The target is an archaeal YfcE family phosphodiesterase.

Target sequence: MNILLLSDIHSNTYTLLTRLPKIVSENDINLCLISGDLTNFAPIRAFQKTMNLVCQILEDRPIVWVPGNCDPRESLEIEKIECAINAHGRIVKVEEFKIFGIGGSLKGPFETNIEFTEEEFNKIISENLTEDFDILLLHEPPYMTKVDTVYDKHVGSKTIRALIEEKKPKLVACGHIHESKGIDYIGESIIINPGPFKLGHYVIVSLMDAEVKVVKNV

Starting nanobody, numbered sequentially along the chain: QVQLVESGGGLVQAGGSLRLSCAASGYIFGINAMGWYRQAPGKERELVAGINLVKGSTYYADSVKGRFTISRDNAKNTVYLQMNSLKPEDTAVYYCAAGDNGATYQSYWGQGTQVTVSS

Structure prediction before any mutation:
Amino acid sequence: MNILLLSDIHSNTYTLLTRLPKIVSENDINLCLISGDLTNFAPIRAFQKTMNLVCQILEDRPIVWVPGNCDPRESLEIEKIECAINAHGRIVKVEEFKIFGIGGSLKGPFETNIEFTEEEFNKIISENLTEDFDILLLHEPPYMTKVDTVYDKHVGSKTIRALIEEKKPKLVACGHIHESKGIDYIGESIIINPGPFKLGHYVIVSLMDAEVKVVKNV
Amino acid sequence: QVQLVESGGGLVQAGGSLRLSCAASGYIFGINAMGWYRQAPGKERELVAGINLVKGSTYYADSVKGRFTISRDNAKNTVYLQMNSLKPEDTAVYYCAAGDNGATYQSYWGQGTQVTVSS
């Protein structure tokens, strides 16, 4: 299974229209994961319209997403937009793989739409995680990685790190920290921040049995 | 791609006022946050004041609340920091910063302007 990892589109529909069709046509994509911030403080109608555009470009390929902190808060409650399924606080199955998602971010210096405390992250996990899963889909990165770093300071979630240490998913996809595009590991779990798609960044991974392989990192 | 130019720094006596300006130019579409950071000698750079350009909400560090005011002029793509009742501990290099993700961290930085408050 070839998985396209996207994050931080931030309403850049020009990049969606000019880049995503070529990525899909040149690569054998079976699943697309969106690690939040599809929009840049857009209202819910514009969020839905932007997601519909992604669905049109991907055609029949499954799409699983979580909202980011810049997405409208109403998106937390939407299970599905066209074929695109919200994994926030639920297990989503695609073929033999299970995806659990957590949207939003920790609080930053600027007020954004979807922010949680560490305790609220823990509540989302404890109330909604009822079975094992293979893929953790995030917006907020896990604490103490190459993908949660700003000026040599780690700003990721300790709660999310602890979840990964306990549940050991095969793949963790995140976003949020645009300057920390990269790949790291927590144990055997691969942690990927694909970087902001608004700047043309993306990652393609191959997931076969228990093995994750990076196929493309742009 | 985005350039930020600060002005308005200088030397001022304690209790005085200064107004900093930050003009943004280049590809500014998508900039959704701007703010002022400062760095005193031997200290970490800290956020002093910020504004969400989409929502209009503002942020102030506790050390400057009630003394500093951030404002904007969208026609000029300029953000201002009005600094009143200045104290010697406000002495620092002040940096304008801008971001396009609205989240936590800024992608574009100015060169900085020195503010020195004498007792």

All structures and outcomes here are computed, from predicted complexes assessed at their interface, and none is measured.

What happens when p.Gly50Tyr puts an aromatic ring into the nanobody's CDR2?

Result: The variant is expected to be a far weaker binder. Gly50 only grazes target Phe110, and with tyrosine the complex cannot be modelled reliably. There may be no room for a large side chain here.

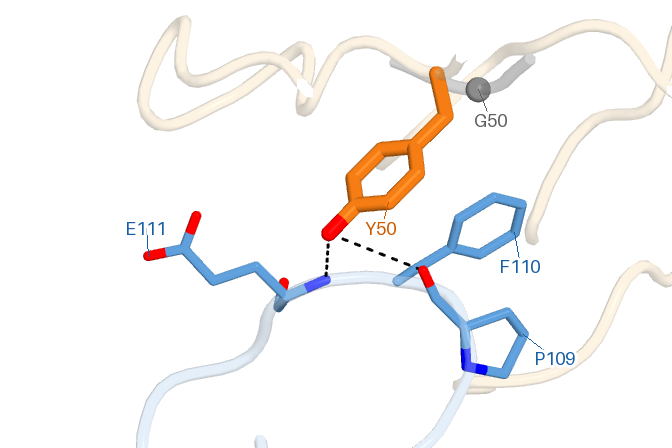
The p.Gly50Tyr site, with the old residue gray, the new one orange, and target Pro109, Phe110 and Glu111 blue. Only one of the repeated predictions is pictured each time, with dashes for its possible hydrogen bonds; the text counts only contacts that most of the models share.

How do two shape-conserving mutations, p.Asn52Asp in CDR2 and p.Ser107Thr in CDR3, fare together?

Result: The pair is computed to be highly unfavorable. In the parent sequence, Asn52 hydrogen-bonds to the backbone of target Glu111, and Ser107 to target Glu179. The variant has no dependable pose. An acid beside Glu111 could be repelled, but neither mutation is tested alone.

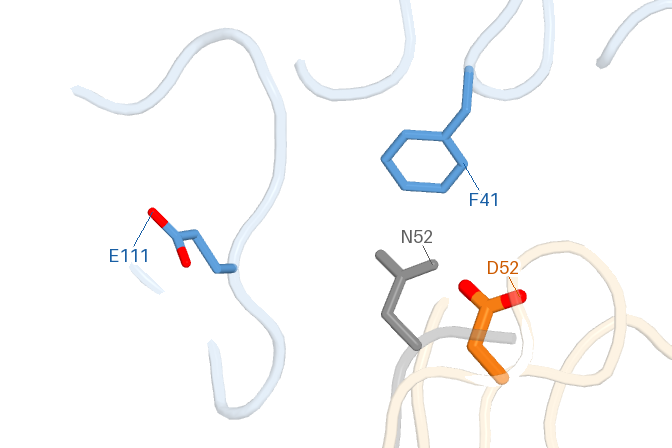
The p.Asn52Asp mutation beside target Phe41 and Glu111.

What if two polar CDR3 residues turn hydrophobic, through p.Asp100Leu and p.Asn101Leu?

Result: A weaker binder is expected. Asp100 makes a salt bridge and a backbone hydrogen bond with target Lys198, while Asn101 rests against target His178. Where the leucines would sit is uncertain, but neither can form a salt bridge, which may contribute to the loss.

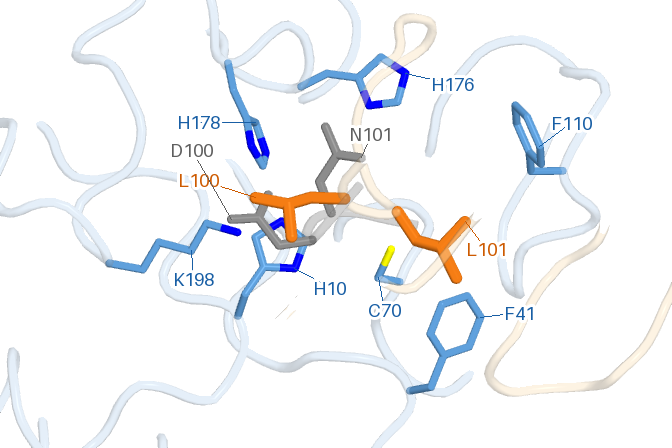
The p.Asp100Leu and p.Asn101Leu mutations, with target His176, His178 and Lys198.

What comes of combining p.Ile28Thr in CDR1 with p.Tyr59Arg in CDR2?

Result: This variant is expected to be a stronger binder and becomes the parent sequence. Position 28 has no lasting target contact in either form. Tyr59 only brushes target Pro109, whereas Arg59 hydrogen-bonds to the target backbone at Gly108 and Phe110, lies against Phe110 and Glu111, and forms a salt bridge with Glu115. A long, positive hydrogen-bond donor suits this acidic loop, so arginine plausibly contributes, though its effect is not isolated. Elsewhere, binder Lys55 loses its salt bridge to target Glu111.

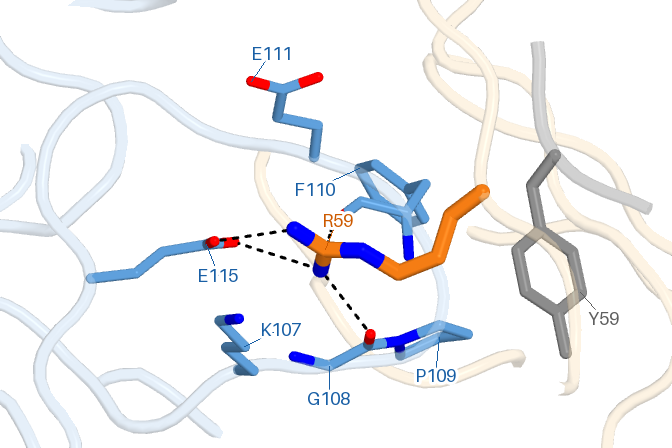
The p.Tyr59Arg mutation along target Lys107 to Glu111, with Glu115.

How does the nanobody respond when two glycines acquire side chains, with p.Gly50Glu in CDR2 and p.Gly102Leu in CDR3?

Result: The computed effect is strongly unfavorable. Gly50 lightly contacts target Pro109 and Phe110, and Gly102 sits just within reach of target His10, Asp37, Asn40, Cys70 and His178. No trustworthy complex emerges for the variant. Crowding at either site is a reasonable guess.

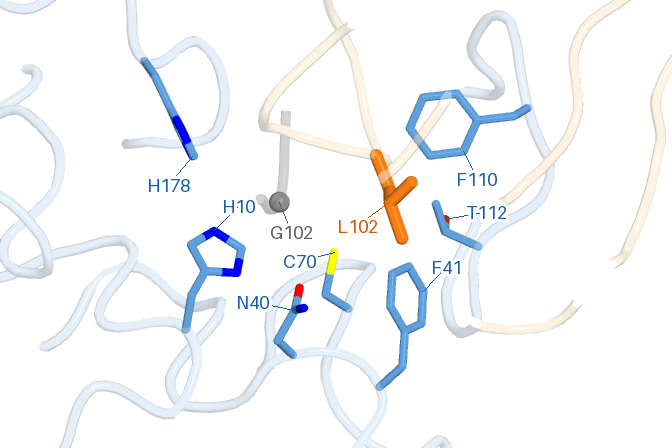
The p.Gly102Leu mutation laid onto the parent pose, among target His10, Asn40, Cys70 and His178.

What does exchanging a ring for an aliphatic chain in CDR3, p.Tyr105Leu, do?

Result: The mutation is computed to be favorable and is carried forward. Tyr105 leans on target Pro109, while Leu105 meets both Pro109 and Phe110. Binder Ala103 also gains contact with target His176. The smaller hydrophobic side chain seems to fit this nonpolar patch more snugly.

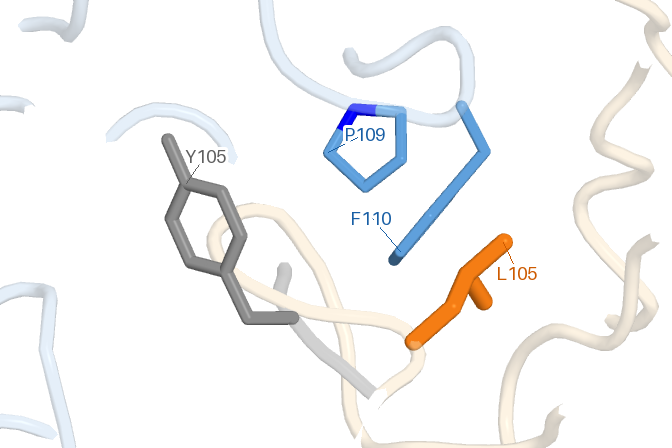
The p.Tyr105Leu mutation by target Pro109 and Phe110, with the old binder laid onto the new pose.

And what of p.Ala33Val, which adds two methyl groups in CDR1?

Result: A much weaker binder is expected. Valine contacts target Phe110 as alanine does, but its neighbors change. Binder Asn52 loses Phe110, and Leu105 loses both Pro109 and Phe110, although binder Gln106 now reaches the ring. The branched side chain probably disturbs a close fit that several residues share.

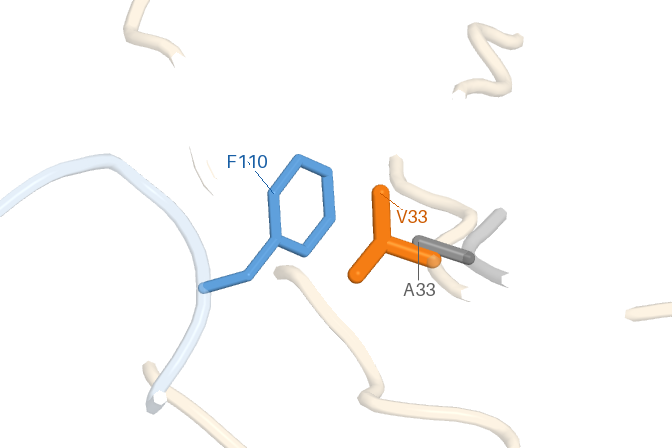
The p.Ala33Val mutation next to target Phe110.

What happens with p.Ala33Arg at that same position, joined by p.Ala103Val in CDR3?

Result: Together they are computed to be very unfavorable. Ala33 sits against target Phe110 and Ala103 against target His176, and the variant cannot be placed with confidence. This agrees with a need for a small residue at position 33, but leaves the effect of Val103 unknown.

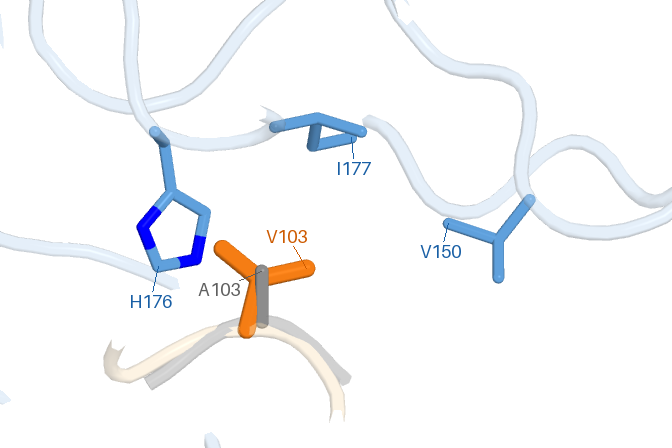
The p.Ala103Val mutation near target Val150, His176 and Ile177.

How does CDR2 respond to p.Ser57Pro with p.Arg59Gln?

Result: The variant is expected to bind far more weakly. Ser57 hydrogen-bonds to target Glu111, and Arg59 engages the target's loop backbone and Glu115. The new contacts cannot be established. Glutamine lacks arginine's charge and reach, and proline restricts the backbone, so either could be responsible.

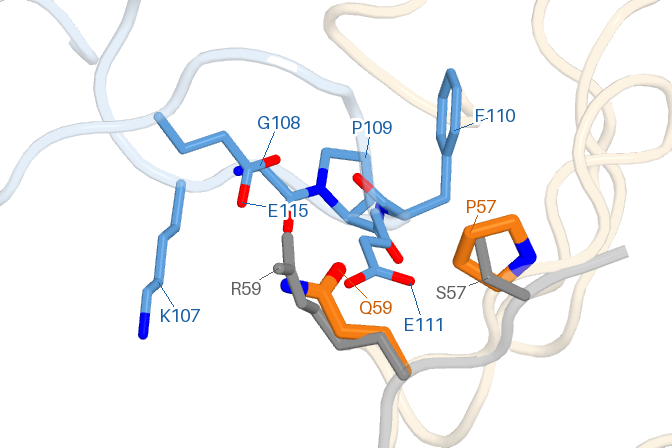
The p.Ser57Pro and p.Arg59Gln mutations laid onto the parent pose, with target Gly108, Phe110, Glu111 and Glu115.

What about p.Ser57Gly in CDR2, paired with p.Gln106Thr in CDR3?

Result: A stronger binder is expected, and both mutations enter the parent sequence. Thr106 keeps glutamine's contacts with target Val150 and Tyr151 and adds a hydrogen bond to target Glu179, a natural partner for a hydroxyl. Gly57 gives up serine's bond to target Glu111, while binder Arg59 gains contact with target Pro109. The benefit may come from the new bond, a more pliable CDR2, or both.

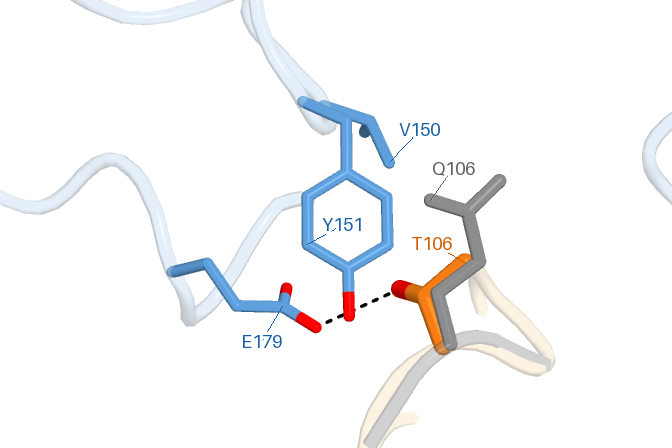
The p.Gln106Thr mutation with target Val150, Tyr151 and Glu179.

What follows from the adjacent CDR3 mutations p.Thr106Ser and p.Ser107Lys?

Result: Predicted binding is essentially unchanged, and the parent sequence stays. Ser106 loses threonine's contacts with target Val150 and Glu179, but remains against Tyr151 and adds a backbone hydrogen bond to it. Ser107 hardly reaches Glu179, and Lys107 finds no consistent partner. The gains and losses may roughly cancel.

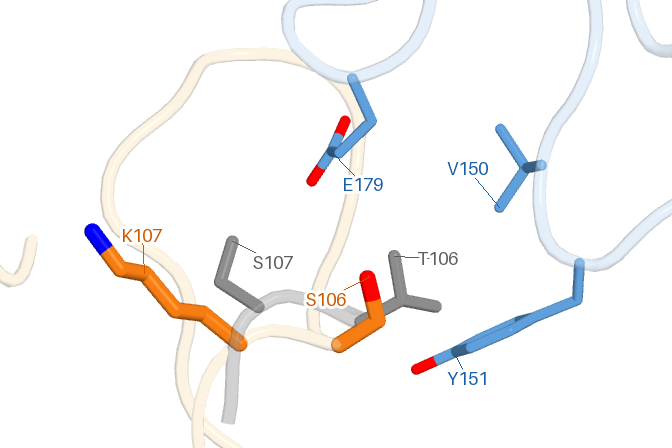
The p.Thr106Ser and p.Ser107Lys mutations with target Val150, Tyr151 and Glu179.

What if backbone flexibility shifts within CDR2, through p.Gly57Pro and p.Arg59Gly?

Result: The combination is computed to be markedly unfavorable. Gly57 makes only faint contact with target Glu111, but Arg59 supplies packing, hydrogen bonds and the salt bridge to target Glu115. No reliable binding mode is found. Removing that side chain is a likely cost, though proline again prevents a clean attribution.

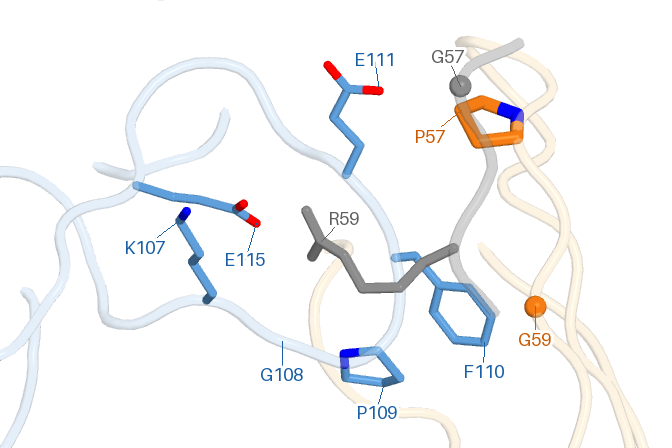
The p.Gly57Pro and p.Arg59Gly mutations along target Lys107 to Glu111, with Glu115.

Staying in CDR2, how do p.Asn52Ser and p.Gly57Lys fare?

Result: This is expected to be a far weaker binder. Asn52 contacts target Phe41 and Phe110 and bonds to the Glu111 backbone, whereas Ser52 merely skims Phe110. Lys57 lies against Glu111 without forming a salt bridge. Binder Glu44 and Leu47 lose target Lys153 and Pro109, respectively, while binder Phe29 and Asp100 gain target Ser11 and His178. Such scattered changes suggest that the whole nanobody shifts, perhaps because serine is too short to anchor it.

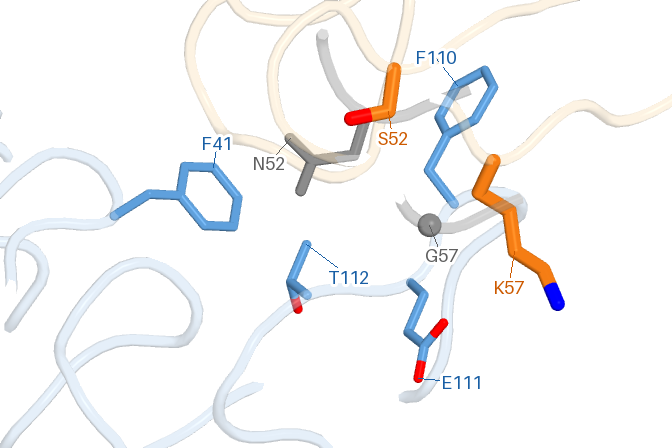
The p.Asn52Ser and p.Gly57Lys mutations with target Phe41, Phe110 and Glu111.

What does a more hydrophobic CDR2 tip, made by p.Val54Trp and p.Lys55Ile, bring?

Result: The pair is computed to be favorable, giving a new parent sequence. Val54 and Lys55 both contact target Phe41. After the change, Trp54 lies against Phe41 and Ile55 against target Thr112. Tryptophan offers a broad surface to an aromatic partner, and the lysine has already lost its salt bridge, so replacing it may cost little. Their separate contributions are unknown.

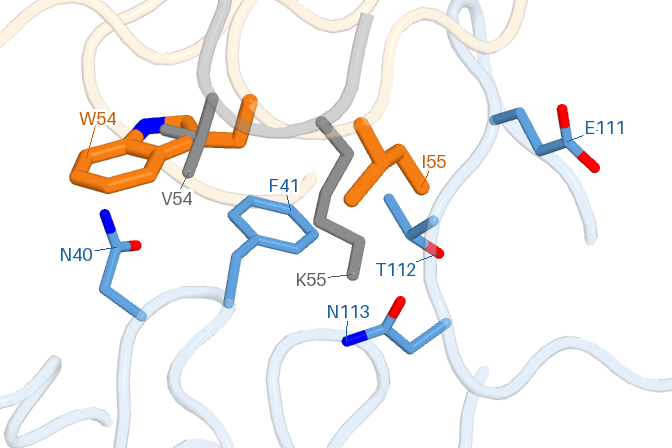
The p.Val54Trp and p.Lys55Ile mutations with target Phe41, Glu111 and Thr112.

How does CDR3 take the larger side chains of p.Gly102Gln and p.Leu105Trp?

Result: Much weaker binding is expected. Gly102's backbone hydrogen bond to target Asn69 gives way to a contact between Gln102 and target Cys70. Trp105 retains leucine's partners, target Pro109 and Phe110, but binder Thr104 and Thr106 both lose their hydrogen bonds to target Glu179. Added bulk at either position may push the loop out of place.

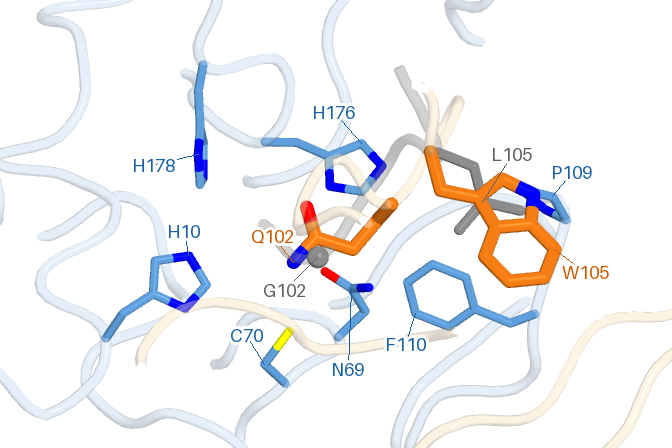
The p.Gly102Gln and p.Leu105Trp mutations with target Asn69, Cys70, Pro109 and Phe110.

What is the effect of a negative charge in CDR2 from p.Thr58Asp?

Result: The mutation is computed to be about neutral and is not retained. Threonine and aspartate both make only marginal contact with target Glu111, apparently too little for the charge to matter.

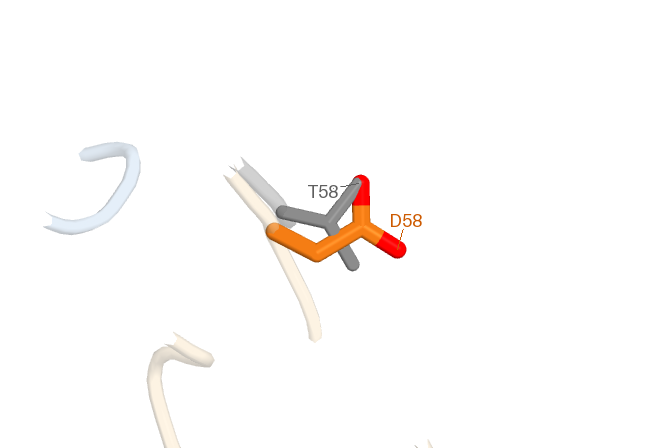
The p.Thr58Asp mutation, with no target residue close enough to be drawn.

What happens when p.Arg59Gly in CDR2 accompanies p.Thr106Tyr in CDR3?

Result: The variant is expected to be a much weaker binder. Gly59 loses arginine's bonds to target Gly108 and Glu115 and scarcely reaches Pro109 and Phe110. Tyr106 contacts target Val150 and Tyr151, exchanging threonine's hydrogen bond to Glu179 for one to the Tyr151 backbone. Binder Trp109 loses its bond to Tyr151, while binder Asn101 gains one to Glu179. Every variant that replaces Arg59 fares badly, which suggests it matters, although each carries a second mutation.

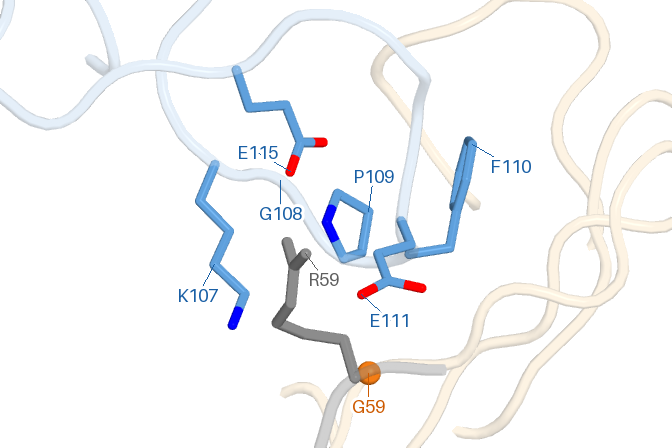
The p.Arg59Gly mutation with target Gly108, Pro109, Phe110 and Glu115.

The best design overall carries p.Ile28Thr, p.Val54Trp, p.Lys55Ile, p.Ser57Gly, p.Tyr59Arg, p.Tyr105Leu and p.Gln106Thr. It is expected to be a far stronger binder than the starting nanobody, and its interface is predicted with confidence.

Final sequence: QVQLVESGGGLVQAGGSLRLSCAASGYTFGINAMGWYRQAPGKERELVAGINLWIGGTRYADSVKGRFTISRDNAKNTVYLQMNSLKPEDTAVYYCAAGDNGATLTSYWGQGTQVTVSS

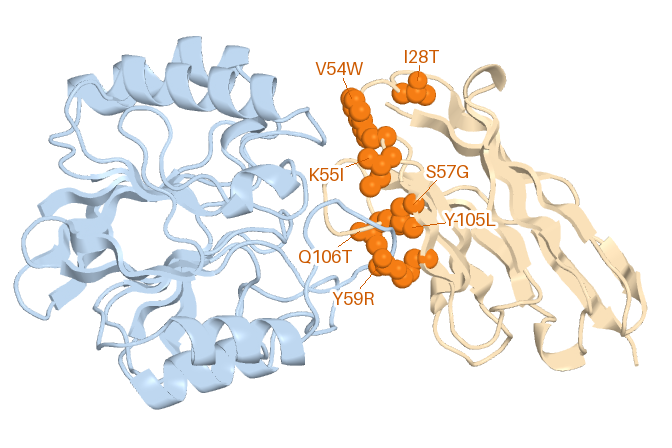
The whole final complex, with the target pale blue, the binder pale orange and the side chains that differ from the start as orange spheres.

So what does this target want from a binder? The predictions favor a close fit around target Pro109 and Phe110, made by a small Ala33, aliphatic Leu47 and Leu105, and Asn52, whose neutral amide suits the neighboring Glu111 backbone. They also favor arginine at binder position 59, long enough to bond to that loop's backbone and pair with target Glu115. Nearby, hydrophobic Trp54 and Ile55 are favored as a pair, covering target Phe41 and Thr112.

In CDR3, the predictions favor compact residues: Gly102 by target Asn69, Ala103 against target His176, and threonines at 104 and 106 hydrogen-bonding to target Glu179. Binder positions 58 and 107 appear more tolerant.

The clearest thing to avoid is added bulk at binder positions 33 and 50, where single mutations are computed to be very costly. Paired mutations argue, less directly, against replacing Asn52 or Arg59, enlarging Gly102, putting proline at 57, or turning both Asp100 and Asn101 into leucine.